Recognition of a Suessiales E3 ubiquitin-protein ligase by a minibinder

A tyrosine lies at the heart of this site on an E3 ubiquitin-protein ligase from Suessiales, in a loop that two helices of a 92-residue minibinder touch. Around it are nonpolar patches, a glutamate and several basic side chains.

Target: MVPMEELPELPESLKDGCPPSVLDEITQFPFIDLPDAYLDLVKDVRKKPCTACRKFPAEPALCLLCGEIVCLGSRACRGQNEREGQCTEHARRCASGQGLFLLPYLAQILAVSAPDCCLWDCPYVDRNGELNPHLKRPCMMHFRLDQQRLASLRQTFTRSSIRREIFLYNEKTGQYIPQAL

Starting binder: DEEDEDIFLAFFDDDQMEAEMDNKLFVIEELLEELDDAEGEYKEEVREIVKPYREFLDDHEDGGPDKDELKIEYKKVSKVYQKVQDKLQEEQ

This is the structural model for those sequences.
Amino acid sequence: MVPMEELPELPESLKDGCPPSVLDEITQFPFIDLPDAYLDLVKDVRKKPCTACRKFPAEPALCLLCGEIVCLGSRACRGQNEREGQCTEHARRCASGQGLFLLPYLAQILAVSAPDCCLWDCPYVDRNGELNPHLKRPCMMHFRLDQQRLASLRQTFTRSSIRREIFLYNEKTGQYIPQAL
Amino acid sequence: DEEDEDIFLAFFDDDQMEAEMDNKLFVIEELLEELDDAEGEYKEEVREIVKPYREFLDDHEDGGPDKDELKIEYKKVSKVYQKVQDKLQEEQ
Repeated sequence: MVPMEELPELPESLKDGCPPSVLDEITQFPFIDLPDAYLDLVKDVRKKPCTACRKFPAEPALCLLCGEIVCLGSRACRGQNEREGQCTEHARRCASGQGLFLLPYLAQILAVSAPDCCLWDCPYVDRNGELNPHLKRPCMMHFRLDQQRLASLRQTFTRSSIRREIFLYNEKTGQYIPQAL
Repeated sequence: DEEDEDIFLAFFDDDQMEAEMDNKLFVIEELLEELDDAEGEYKEEVREIVKPYREFLDDHEDGGPDKDELKIEYKKVSKVYQKVQDKLQEEQ
């Protein structure tokens, strides 16, 4: 397969809102190191409590930018006000209101542009390079990190496209995903 | 009990909820394997407790469980998960 970078570098400085600098266009935004095997990721995450409430979350969210674990959509673990969840609160603190969280027990990405968010496909795939759309319950223990999917995720975040992508997702689905996560 | 329901459950469709429950059952087994070998009797007790939840998922694989039934069973599995996690922490 021909690499995605066959296209010329997009002039990211021409985007409205939060245009990246020329330096940002040259360097990718640093994510934490992710293990190749999804099973190893799950083993690491389950050993860490939520940094806010210090309890082991029923549904953990792993921040890809700093590696902290927070609770996803927990009624008992709210942000500074009870209408905001820890993923929204963390995104405000960690990355100026934007965030990417890997949800280890769901095998999906939560994309945040506070106060809005949506779910994206995970960069981990089965041994055939697929998310197994023909199987009802894919077995995450066999998932491996797909570097091309990871690179695409980094590019989307680096281009500050999260807000646009969340808007498009919400328009397509008609679903409002509130800041309560 | 419904007032204690975590907010994230409202955003999962049926396929995501089934996958989430199956993945949580897998995590429970991984936690059991980390418990001290001396806890063999406890490990087998938990495996017997979770067996009906695995059978529930398998029995409805072609048609899928009713959303309300799935949510109820997920909450039960989540309680087992938390108990095993607490026990593992006591060993540390």

All structures and outcomes here come from computation, not from measurement. Each mutant is made from the reference, the best design so far, and its edits carry forward only if it becomes the new reference.

The first mutant is D62E/Y74F/Q85W. Binder D62 and Y74 only graze the target, while Q85 hydrogen-bonds to the backbone of target R46 and rests on F56. When these edits are introduced, the predicted complex is far weaker. No reliable pose emerges. Tryptophan may be too bulky here, but its effect is not isolated.

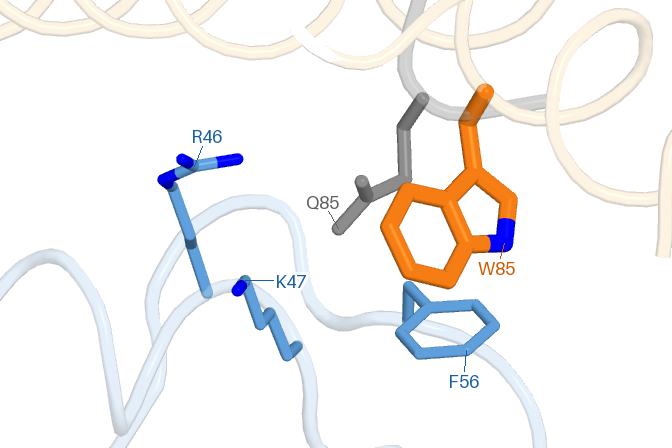
Q85W near target R46, K47 and F56, with the old side chain gray, the new one orange and target residues blue. Throughout, dashed lines are the polar contacts of just the one model drawn; the description keeps to bonds found in a majority of the models.

E61Q neutralizes a loop residue that pairs with target R137 and bonds through its backbone to K136. Once it is made, the binder is expected to bind about as before. Q61 merely brushes K136, so the salt bridge appears dispensable.

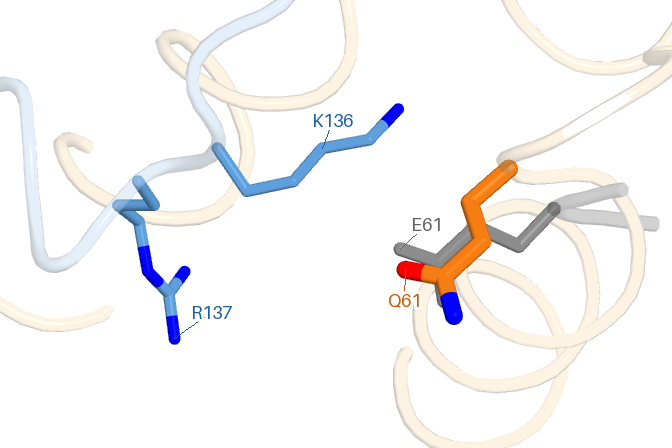
E61Q beside target K136 and R137.

F11L/Y81H/Q85R alters F11, which lies against target I177 and L181, Y81, which hydrogen-bonds to the central tyrosine Y105, and Q85 again. Per the model, affinity probably falls sharply. The binder's placement becomes uncertain, perhaps because two large rings shrink or because R85 approaches target R46.

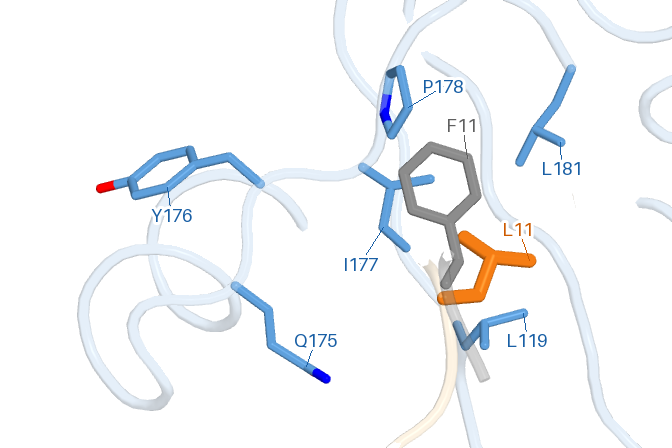
F11L among target L119, I177 and L181.

F26E replaces a second-helix ring resting on target L39 and M141. On this prediction, binding would be little different. E26 keeps the M141 contact, suggesting that the ring is not essential.

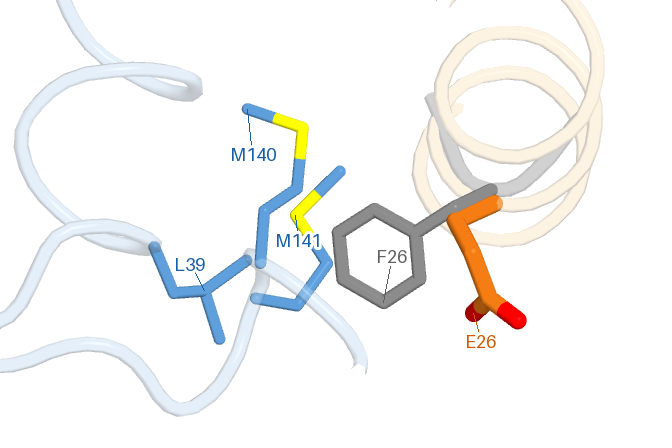
F26E near target L39, M140 and M141.

In D15Q/K24E/E34K, D15 has no steady partner, K24 bonds to the backbone of target A58 and leans on Y105, and E34 pairs with target R46. The prediction: likely a far poorer binder than the reference. No dependable pose is found. Either charge reversal could cause repulsion, E24 near target E59 or K34 near R46.

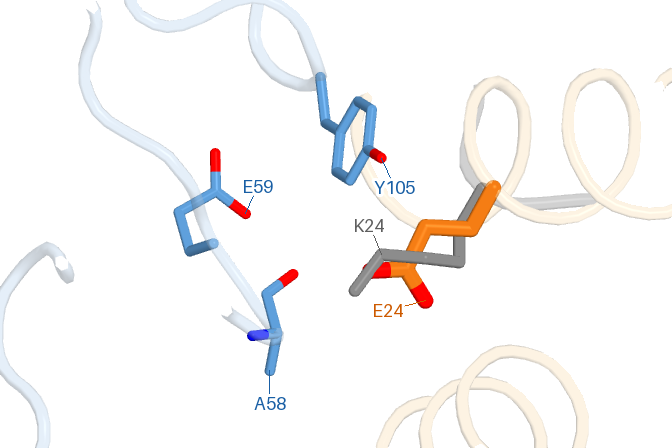
K24E, laid onto the earlier pose, with target A58, E59 and Y105.

D6T/E20Q/E34R changes D6 and E20, which bond to the target backbone at R75 and L106 respectively, along with the partner of R46. As a result, much predicted affinity is lost. The pose is unresolved, and a positive charge facing R46 is again a suspect.

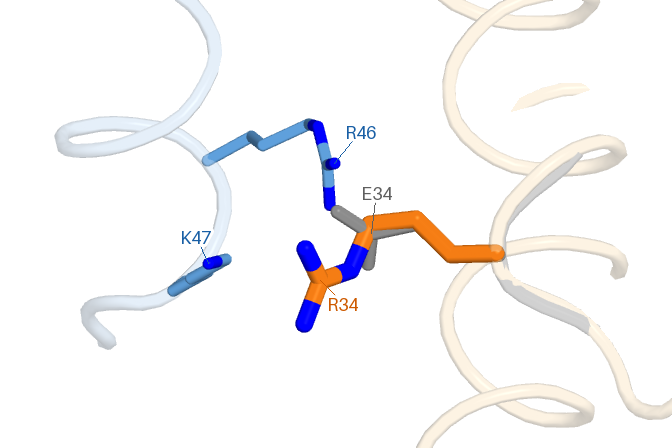
E34R, laid onto the earlier pose, with target R46 and K47.

F12E/E30D/Y81R removes rings lying on target L106 and Y105 and shortens the acid paired with target K43. When these edits are introduced, the modelled complex is far weaker. It has no settled geometry, plausibly because charges replace aromatic contacts.

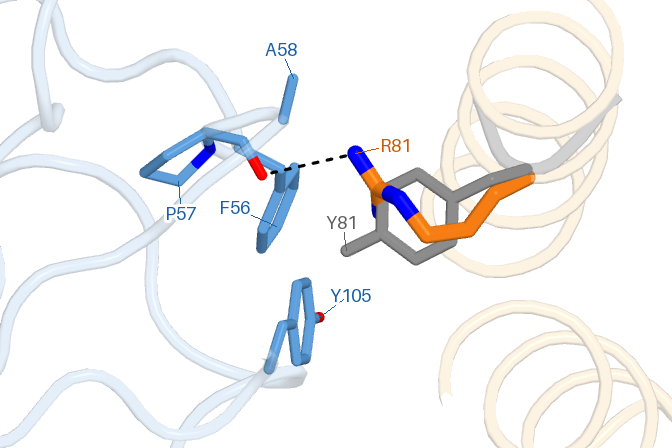
Y81R near target F56, P57, A58 and Y105.

E20I replaces a second-helix acid that touches target Y105 and bonds to the L106 backbone, close to the like charge of E59. Once it is made, the binder is predicted to bind more tightly, and this mutant becomes the reference. I20 nestles against Y105 and L106. Nonpolar contact and relief from repulsion probably outweigh the lost hydrogen bond.

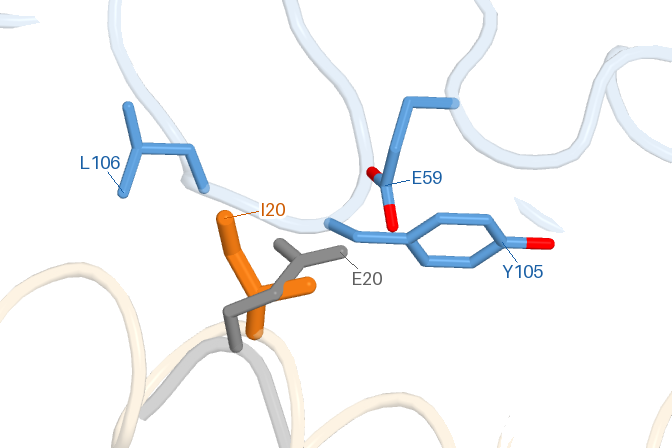
E20I with target E59, Y105 and L106.

D58L removes a third-helix salt bridge to target R137. Per the model, it probably leaves affinity unchanged. Leucine hardly reaches R137, and as with E61Q, pairing with this arginine seems to be worth little.

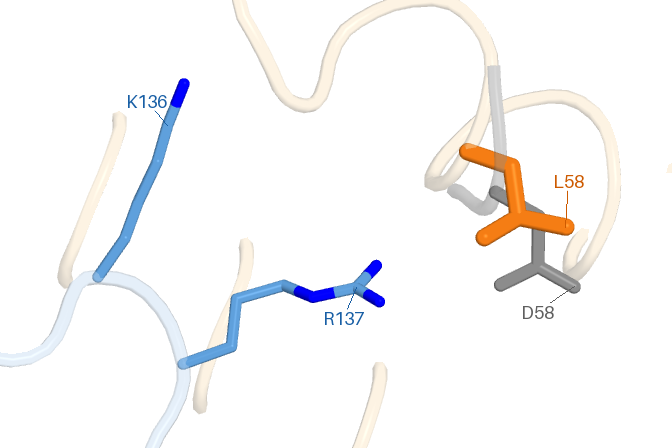
D58L beside target K136 and R137.

In A19P/E34K/L57I, A19 skims target Y105 and M140, E34 pairs with R46, and L57 rests on R137. On this prediction, binding would be far weaker. No trustworthy pose remains. Charge reversal at 34 recurs, although proline could also disrupt the second helix.

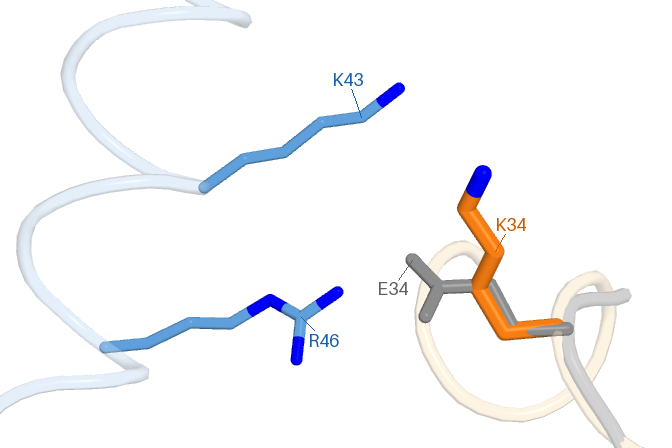
E34K, laid onto the earlier pose, with target K43 and R46.

E18G strips a second-helix side chain that only grazes target R137. The computed result: likely on par with the reference. Glycine stays just as marginal, so there is apparently little to lose.

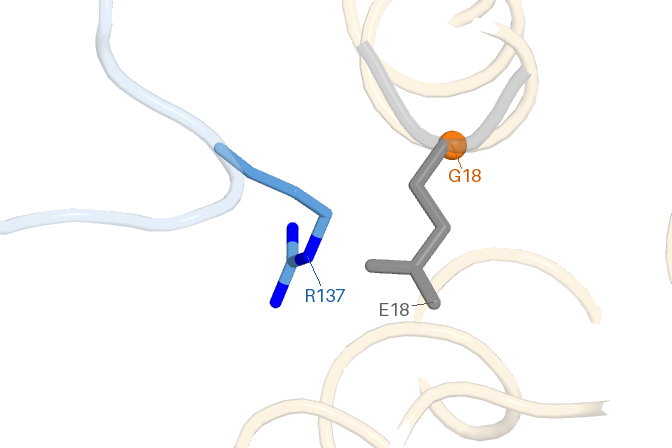
E18G near target R137.

E3L/I20L/E34Q changes E3, at the fringe of target R75, I20, on Y105 and L106, and the partner of R46. As a result, predicted affinity is lost. L3 reaches target A58 and E59 as neighboring backbone bonds rearrange, L20 loses Y105, and Q34 holds R46 by a hydrogen bond instead of a salt bridge. Any of these could be responsible.

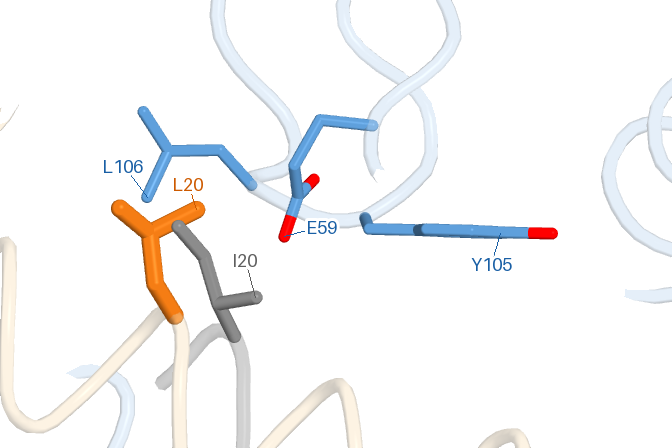
I20L with target E59, Y105 and L106.

E18L returns to the glutamate at the edge of target R137. When it is introduced, the predicted complex is tighter, making this the new reference. L18 has no steady target contact, but binder F12 and I20 now touch target E59, and F26 regains L39. Leucine may stabilize the helix, though the contacts offer no direct explanation.

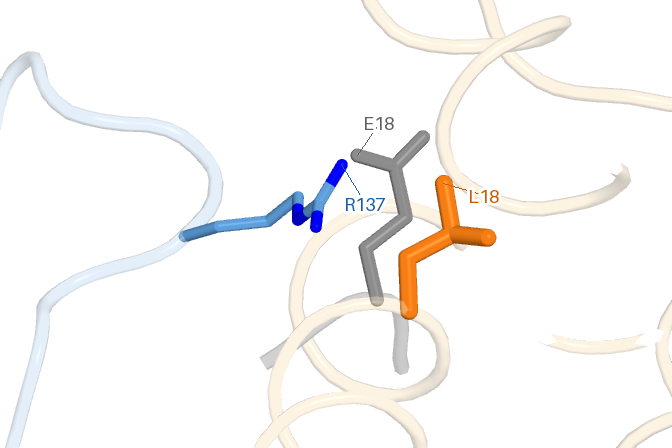
E18L near target R137.

K24L/F26A/L31I alters K24, by now salt-bridged to target E59 as well as bonded to A58, F26, on L39 and M141, and L31, on R46. Once these edits are made, the binder is expected to bind more loosely. L24 keeps only Y105, A26 keeps only M141, and I31 still meets R46. Since F26E is tolerated, the lysine's lost polar bonds are the likelier cause.

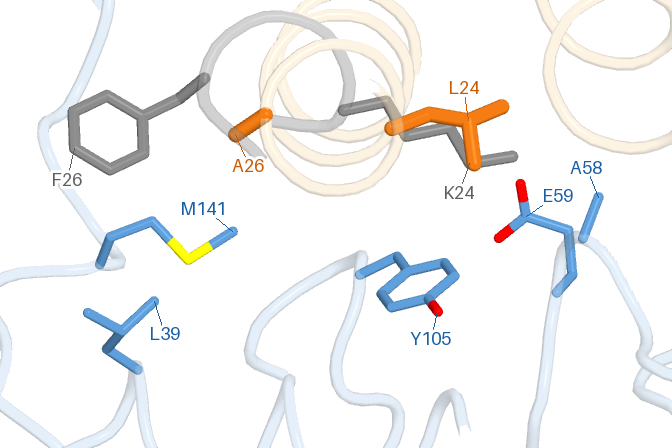
K24L and F26A with target L39, A58, E59, Y105 and M141.

D4F replaces a loop acid lying against target R75. Per the model, it probably lowers affinity. F4 spreads over target G73, R75, R78 and A180, while binder I20 loses E59. The added packing does not explain the result; an acid may simply suit this basic loop better.

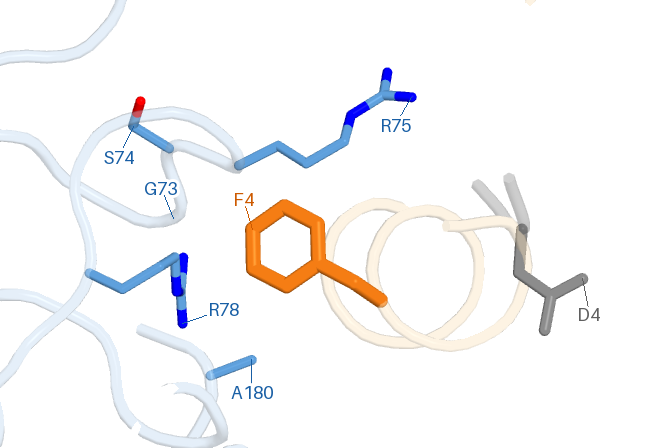
D4F, with the old binder laid onto the new pose, near target G73, R75, R78 and A180.

In I7Y/L31M/Q85N, first-helix I7 touches target G73, R75 and A180, while L31 and Q85 both engage R46. On this prediction, binding would be stronger, and the mutant becomes the reference. Y7 keeps a backbone bond to G73, reaches R78 and hydrogen-bonds to R75. M31 and N85 preserve the earlier contacts, and binder V27 gains target V42. Tyrosine's ring and hydroxyl plausibly suit the arginines, but no mutant separates the three edits.

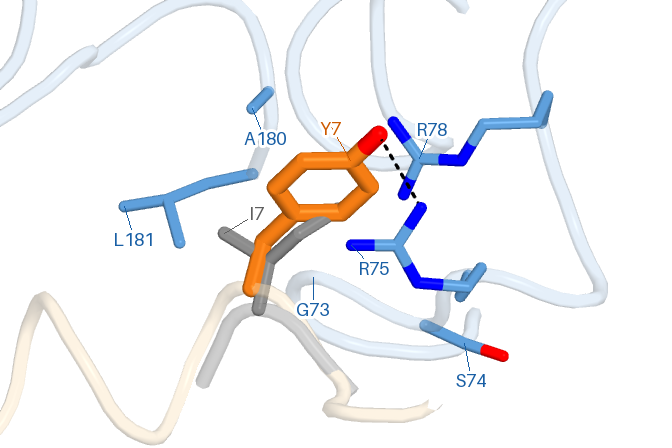
I7Y among target G73, R75, R78 and A180.

E2D/D6N/F12L changes E2, which has no steady partner, D6, on target S74 and R75, and F12, on E59, L72 and L106. The prediction: likely level with the reference. D2 grazes R75, N6 bonds to the backbone of L72 and G73, and L12 scarcely meets L106. Binder F8 trades some contacts for target L103 and L181, so gains may offset losses.

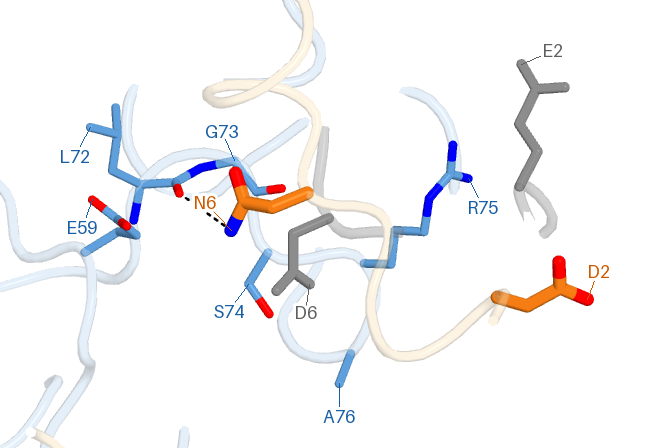
D6N and E2D with target L72, G73, S74 and R75.

K24N shortens the lysine that engages target A58, E59 and Y105. As a result, predicted affinity is lost. N24 hardly reaches E59 or Y105. This single edit, consistent with the K24E and K24L mutants, suggests that the position needs length and positive charge.

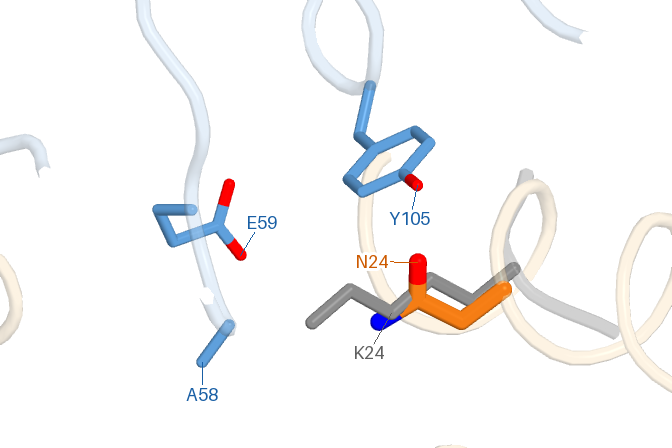
K24N with target A58, E59 and Y105.

The best design overall carries I7Y/E18L/E20I/L31M/Q85N and is predicted to bind far better than the start, with a confidently modelled interface.

Final binder: DEEDEDYFLAFFDDDQMLAIMDNKLFVIEEMLEELDDAEGEYKEEVREIVKPYREFLDDHEDGGPDKDELKIEYKKVSKVYQKVNDKLQEEQ

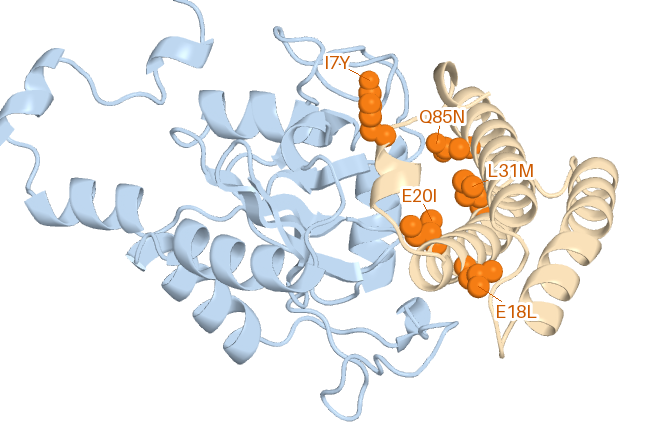
The final complex, with the target pale blue, the binder pale orange and side chains that differ from the start as orange spheres.

At the center of this site, the predictions favor a nonpolar side chain at binder position 20, with isoleucine fitting target Y105 and L106, and a lysine at 24 to reach A58 and E59. The best design holds the target loop around G73 with aromatic Y7 and F8, sets F11 on target leucines and Y81 on Y105, and surrounds R46 with nonpolar M31, acidic E34 and polar N85, though these choices are not tested singly. Leucine at 18 appears to help indirectly, while the ring at 26 and the acids at 58 and 61 seem individually expendable. The predictions argue against phenylalanine at 4 and a short neutral residue at 24 and, from combined edits only, against a positive charge at 34, replacing Y81, bulky residues at 85 and proline within the second helix.